Designing a minibinder for a Microbacteriaceae phosphatase

The target is a serine/threonine protein phosphatase from Microbacteriaceae, possibly just one domain of it.

Target sequence: MIPDDWMPHRRADGEVVGYVRLAEGALFQAVDLLGRPMGDPAEWHAIEAMLDEHSIAWLDGTWSYAIEEGLAVRVRIAEVSPARVALVEDRLGSIDGAAPVRYELDVPVEPGVLEPAAPLTEWPPPAP

Starting binder: MSKAEKAFEEIVEEVEAAGGEYNNFRFKLSPDDDDEDSEIYIYVTEKGIELYPESGDEMDELIELARRLRRYLAER

Computed backbone of the complex, before any changes:
Amino acid sequence: MIPDDWMPHRRADGEVVGYVRLAEGALFQAVDLLGRPMGDPAEWHAIEAMLDEHSIAWLDGTWSYAIEEGLAVRVRIAEVSPARVALVEDRLGSIDGAAPVRYELDVPVEPGVLEPAAPLTEWPPPAP
Amino acid sequence: MSKAEKAFEEIVEEVEAAGGEYNNFRFKLSPDDDDEDSEIYIYVTEKGIELYPESGDEMDELIELARRLRRYLAER
Repeated sequence: MIPDDWMPHRRADGEVVGYVRLAEGALFQAVDLLGRPMGDPAEWHAIEAMLDEHSIAWLDGTWSYAIEEGLAVRVRIAEVSPARVALVEDRLGSIDGAAPVRYELDVPVEPGVLEPAAPLTEWPPPAP
Repeated sequence: MSKAEKAFEEIVEEVEAAGGEYNNFRFKLSPDDDDEDSEIYIYVTEKGIELYPESGDEMDELIELARRLRRYLAER
């Protein structure tokens, strides 16, 4: 769950694109929609500009989700809320039309749990 | 024997036949011996094990397989 003292930042169209939290020295820290800090602490307007520029498009694409240490799957981010992130496995096309495997994470997302990854371009996936 | 147990034994046999080297191994496992369309994939990488399940019903078994395999690789 996003802490109550982190302030949602909205673009002009009303879309929440991240959060602002207090940092040291009367500076602020930008926080992305996954609850992770981004960039260096800065004054308020600089933080707003960072969040507006970052927006939501960065959530697109393939991610590596660490189910546990040393155990990972490739996913796409399906939904993001202040409480959780919904993930679905990233498949190159449907194998049998079966529903894809889904996962849910608490927000803030812990370091190393969810990282950008290369998209699958073939099935079966090539050896790493 | 469960699908996970059979798969684990097959993976261990392949690793041992390769002389214990397993970096960048790809294992093509079939839950049913002759059903090519039901194959699953597990990759052993430098960072760990990467799973490619076909459905959520397989996921619990794949996780148990991966934990067991990780333990085997760490201990051999």

Every structure and binding outcome here is a computed prediction, not a measurement.

Problem: Would Arg26Leu/Ile49Val/Glu50Asp/Leu51Asn make the binder better?

Solution: Probably not; it looks worse. Position 26 lies in the binder's first strand and the others in its third. Neither version docks convincingly, so contacts cannot explain the decline. The starting design remains the template, the best design so far.

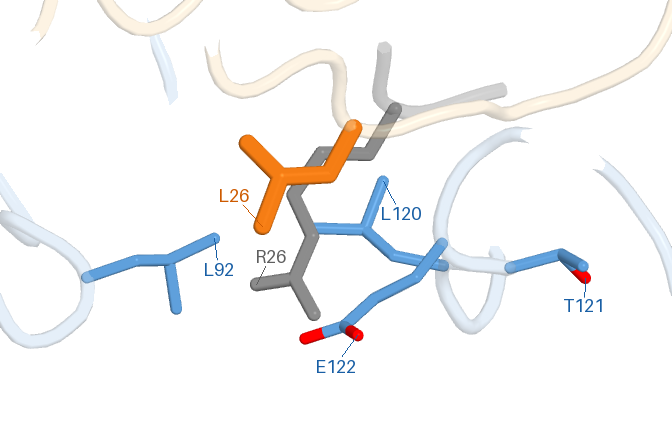
Arg26Leu near target Leu92, Leu120 and Glu122, with the old binder overlaid on the new pose, the old side chain gray, the new one orange and target residues blue. Only one of the repeated predictions is pictured each time, with dashes for its possible hydrogen bonds; a bond that most other predictions lack is treated as absent in the text.

Problem: If I introduce Leu51Glu alone, does predicted binding go down?

Solution: Yes, it drops. An acid replaces a hydrophobic side chain in the third strand, but both binders are placed too uncertainly to show why that matters.

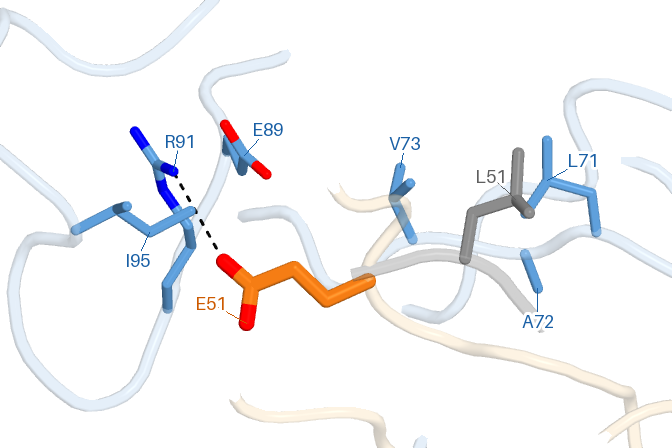
Leu51Glu beside target Leu71, Ala72 and Val73.

Problem: Would Leu51Pro/Arg67Tyr be a step backward for this binder?

Solution: Yes, predicted binding worsens. Proline removes a backbone hydrogen-bond donor from the third strand, and tyrosine removes a positive charge from the second helix. With docking still unresolved, neither can be singled out.

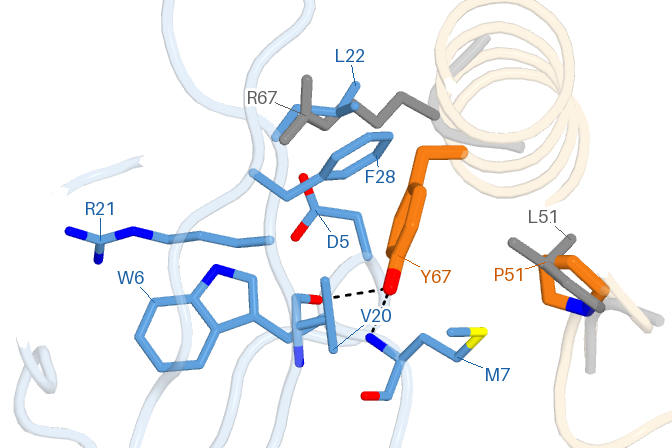
Leu51Pro/Arg67Tyr, with the old binder overlaid on the new pose, near target Trp6, Met7 and Phe28.

Problem: Does the Ala74Arg variant lose affinity for the target?

Solution: No, it is predicted to gain affinity, and it becomes the template. A credible binding arrangement now emerges, with the new arginine on the second helix grazing the target's Glu69 and Gly70. Attraction to this acidic loop may help position the binder.

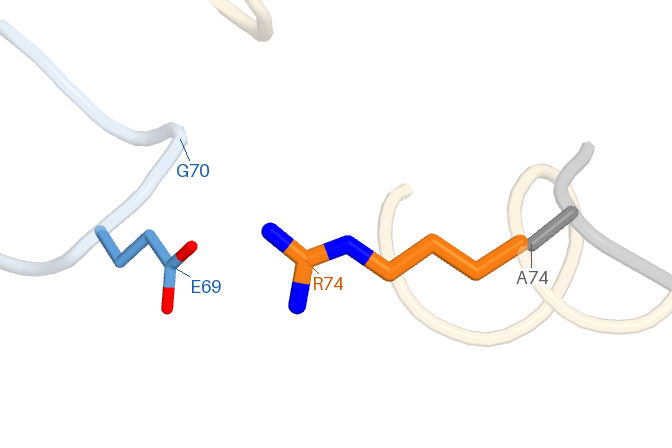
Ala74Arg beside target Glu69 and Gly70.

Problem: Does Met59Arg improve complementarity at the interface?

Solution: No, modeled binding is about the same, and the template stays. Like the methionine, this second-helix arginine rests against target Val101, and it adds a salt bridge to Glu89 and a hydrogen bond to Tyr103. However, binder Leu51 loses its packing against target Val73, which may cancel the gain.

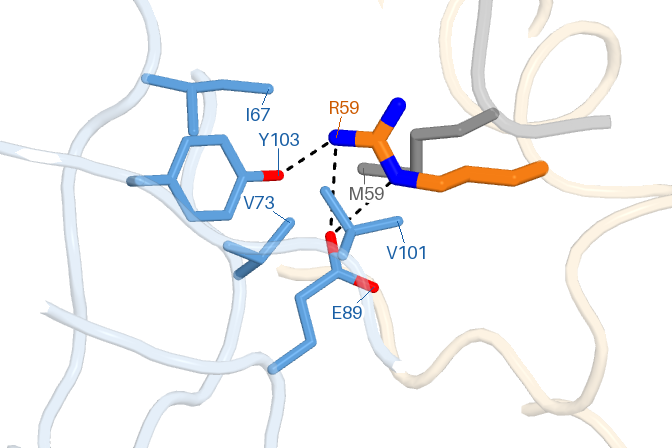
Met59Arg among target Glu89, Val101 and Tyr103.

Problem: Does Glu50Gly reduce binding to the target?

Solution: Yes, the prediction is that it does. In the template, this third-strand glutamate forms a salt bridge with the target's Arg74. Glycine cannot, and it also tends to destabilize strands. Either effect could explain why the docking becomes uncertain again.

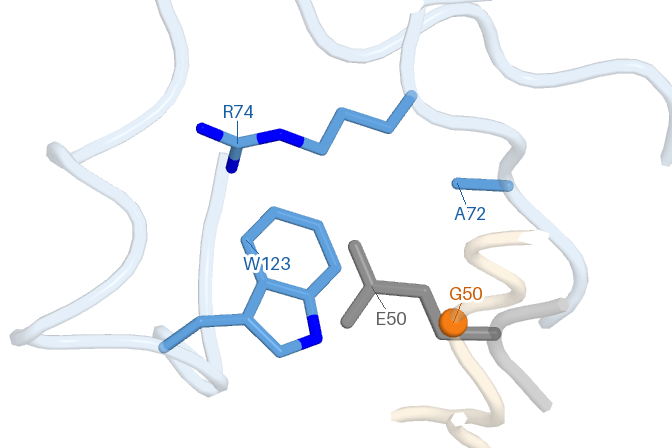
Glu50Gly near target Ala72, Arg74 and Trp123.

Problem: Would Pro53Tyr/Glu54Lys make the binder better?

Solution: Probably, yes, and both mutations enter the template. The third-strand proline only brushed target Glu89, whereas tyrosine hydrogen-bonds to it and lies against both Glu89 and Arg91. In the following loop, Lys54 keeps a backbone hydrogen bond to target Arg91 and adds packing against Trp123. Binder Ile63 also reaches target Ile67. The individual contributions cannot be separated.

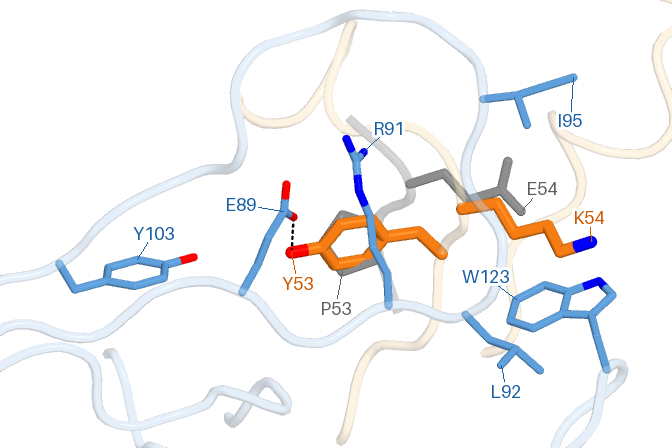
Pro53Tyr/Glu54Lys among target Glu89, Arg91 and Trp123.

Problem: If I introduce Glu50Gln/Tyr52Gln/Asp57Leu/Arg67Ile, does predicted binding go down?

Solution: Yes, it drops steeply, and the binder no longer docks reliably. Binder Glu50 and Arg67 had formed salt bridges with target Arg74 and Glu68, respectively. Third-strand Tyr52 had hydrogen-bonded to that same arginine and nestled against it, Leu120, Trp123 and Pro125, while loop residue Asp57 only skimmed target Ala98. Losing two charge pairs and an aromatic anchor together is probably too much.

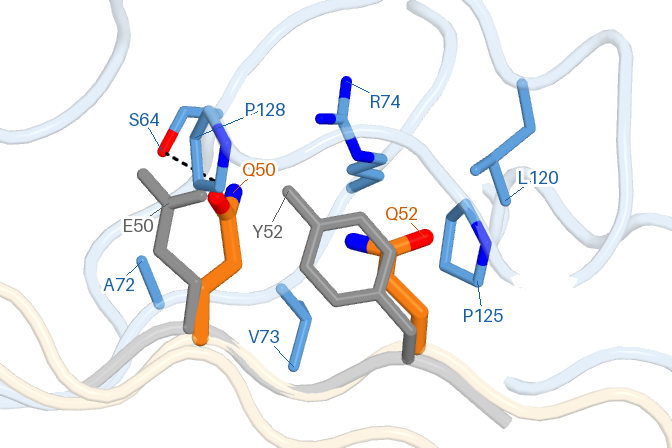
Glu50Gln and Tyr52Gln near target Arg74, Leu120 and Pro125.

Problem: Would Asp37Gln/Lys54Asn be a step backward?

Solution: Yes, modeled binding worsens. Both are loop positions, and 37 remains marginal to target Ile95. Asn54 still meets target Trp123 and trades the backbone hydrogen bond to Arg91 for backbone pairing and packing with Ile95. Binder Glu39 and Gly56 gain interactions too, so the contacts offer no clear explanation.

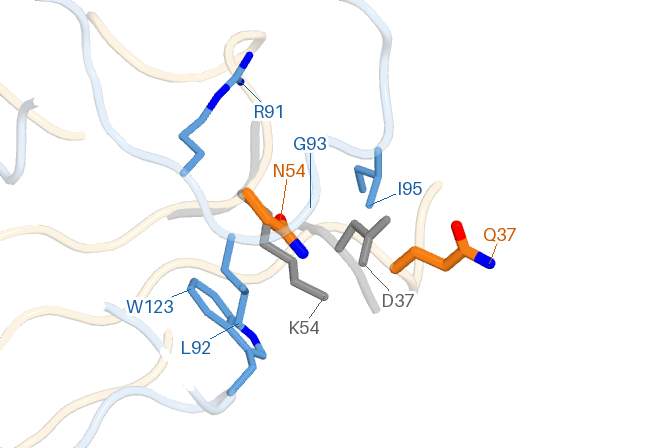
Asp37Gln/Lys54Asn near target Arg91, Ile95 and Trp123.

Problem: Does the Glu39Gln variant lose affinity for the target?

Solution: Yes, affinity is predicted to fall. Acid or amide, this loop residue hardly reaches target Trp123. Binder Ile63 loses its contact with target Ile67, so the effect may be indirect.

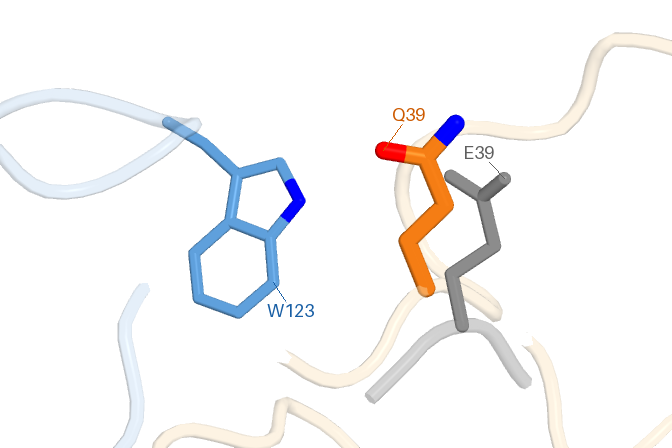
Glu39Gln beside target Trp123.

Problem: Does Met59Arg improve complementarity now that the template carries Tyr53 and Lys54?

Solution: Yes, predicted binding improves, and the arginine is kept. Methionine here only grazed target Val101 and Tyr103; arginine leans on the first and hydrogen-bonds to the second. The binder's neighboring Gly56 and Asp57 also engage the target loop from Asp96 to Ala98. This mutation was neutral earlier, so its value appears to depend on its surroundings.

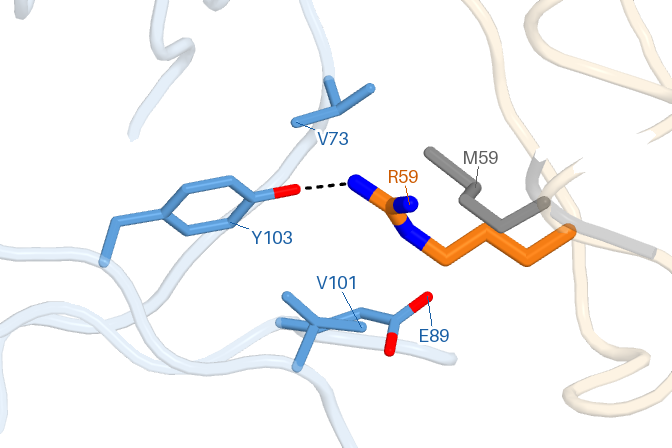
Met59Arg with target Val73, Glu89, Val101 and Tyr103.

Problem: Does Phe25Tyr reduce binding to the target?

Solution: Yes, modeled binding weakens. Neither ring at this first-strand position makes lasting contact with the target, yet binder Tyr53 loses packing against target Glu89, and binder Lys54 and Gly56 lose backbone hydrogen bonds. The added hydroxyl may disturb the binder's own fold.

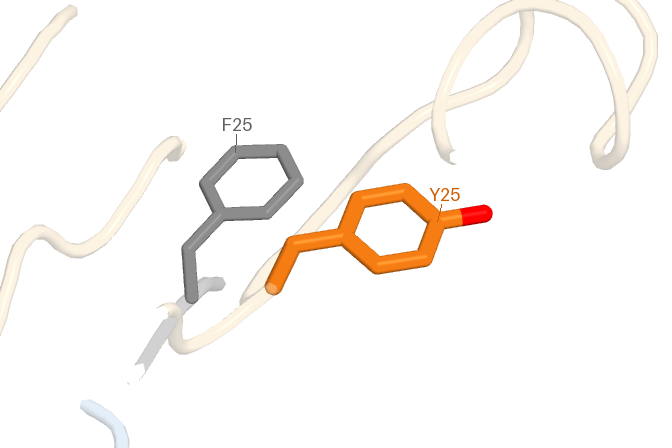
Phe25Tyr, with the old binder overlaid on the new pose and no target residue close enough to draw.

Problem: Would Arg74Ala make the binder better?

Solution: Probably not; it looks worse. The binder's arginine now forms a salt bridge with target Glu69, which alanine cannot reach. The binder loop from Ser55 to Asp57 also rearranges its contacts. This reversal supports keeping a long, positive side chain near the helix end.

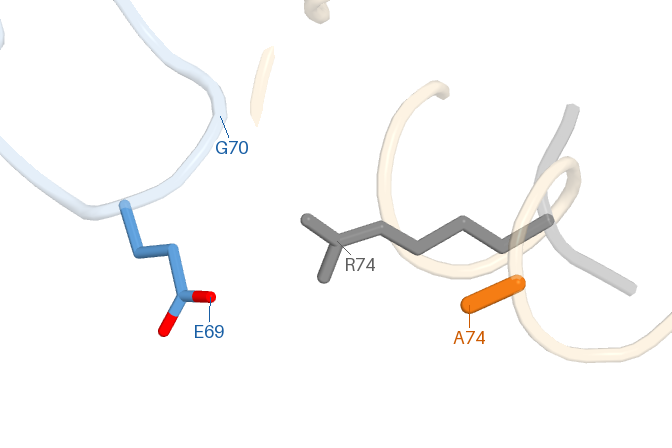
Arg74Ala near target Glu69 and Gly70.

Problem: If I introduce Tyr41Gln/Tyr43Ile, does predicted binding go down?

Solution: Yes, it drops. These second-strand tyrosines together cover the target's tail from Trp123 to Pro128, and Tyr43 hydrogen-bonds to the Pro125 backbone. Gln41 retains only Trp123, while Ile43 merely brushes target Arg74. Aromatic rings stack well against prolines, which probably explains the pair's value.

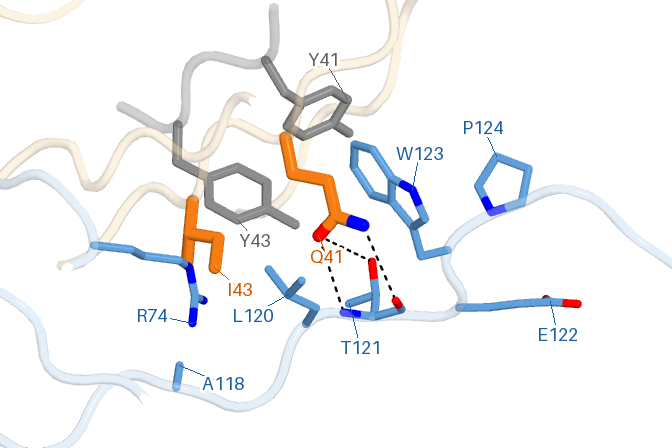
Tyr41Gln/Tyr43Ile near target Arg74, Trp123 and Pro124.

Problem: Would Gly48Ser be a step backward?

Solution: Yes, predicted binding worsens. Serine in the third strand presses more closely against target Gly70, but binder Lys54 loses its hydrogen bond to target Arg91, and contacts with Asp96 and Gly97 shift or vanish. Even a small side chain here may nudge the strand out of position.

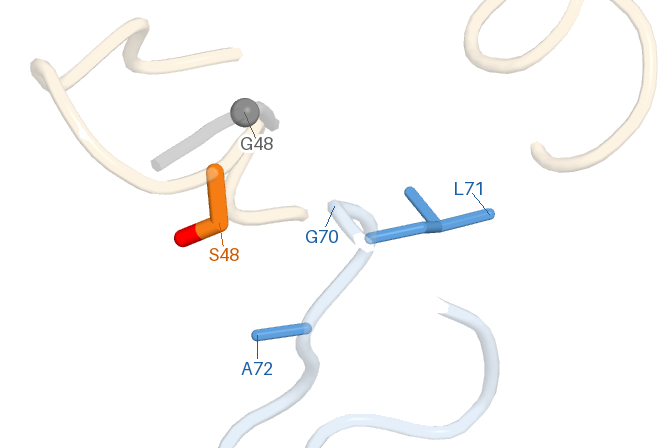
Gly48Ser beside target Gly70, Leu71 and Ala72.

Problem: Does the Ile40Tyr/Val44Ile variant lose affinity for the target?

Solution: No, it is predicted to gain affinity, and both second-strand mutations are carried forward. Position 40 still only skims target Trp123, and 44 stays off the interface. Binder Arg26 gains a hydrogen bond to the backbone of target Pro125, while binder Thr45 loses touch with Pro128. The benefit may be indirect.

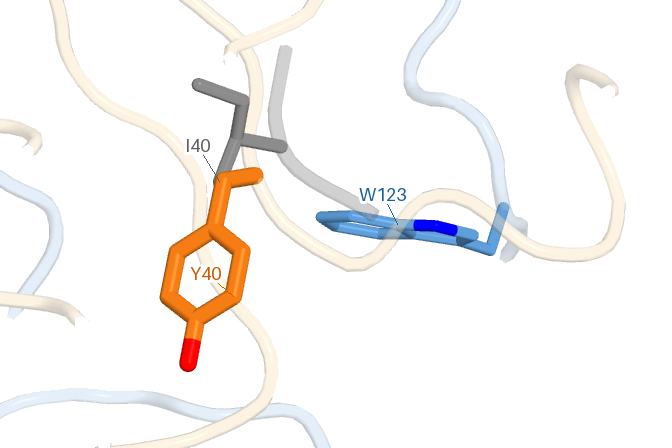
Ile40Tyr near target Trp123.

Problem: Does Tyr22Glu/Glu39Leu/Asp57Glu/Glu75Ser improve complementarity at the interface?

Solution: Yes, modeled binding improves, and all four join the template. Binder Glu39 sat near the like-charged target Asp96, whereas leucine settles against Ile95. Binder Lys54 also gains backbone pairing with Ile95. Glu57 makes only a glancing contact, and loop position 22 and helix position 75 have no consistent partner. Trading repulsion for hydrophobic packing is a plausible cause, though Leu39 is not tested alone.

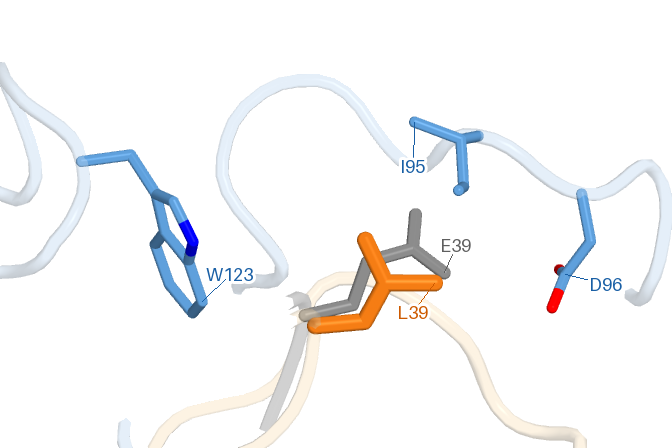
Glu39Leu among target Ile95, Asp96 and Trp123.

That variant is the best overall, with a confidently modeled interface and far better predicted binding than the start.

Final binder: MSKAEKAFEEIVEEVEAAGGEENNFRFKLSPDDDDEDSLYYIYITEKGIELYYKSGEERDELIELARRLRRYLRSR

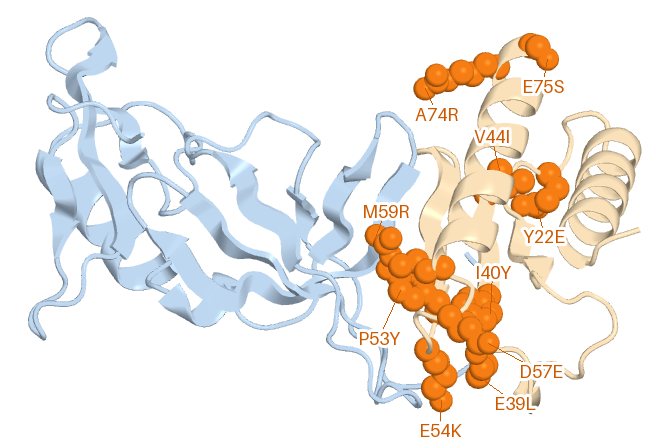
The final complex, with the target pale blue, the binder pale orange and side chains that differ from the start as orange spheres.

What does this target want? The predictions favor a binder strand that pairs, through Ile49 and Leu51, with the backbone of target Gly70 and Ala72, laying hydrophobic side chains against Leu71 and Val73. They favor tyrosines at binder positions 41, 43 and 52 for the tail around Trp123 and its prolines, and another at 53 for target Glu89 and Arg91. Binder Leu39 and Lys54 meet target Ile95 and Trp123, respectively.

Charge matters as well. The models favor arginines along the binder's second helix, at 59 for target Glu89 and Tyr103 and at 67, 70 and 74 for Glu68 and Glu69, with glutamate retained at 50. They disfavor stripping out the aromatic rings or charge partners, replacing Leu51 with an acid, Gly48 with serine or Phe25 with tyrosine, and assuming that an extra contact means a better binder.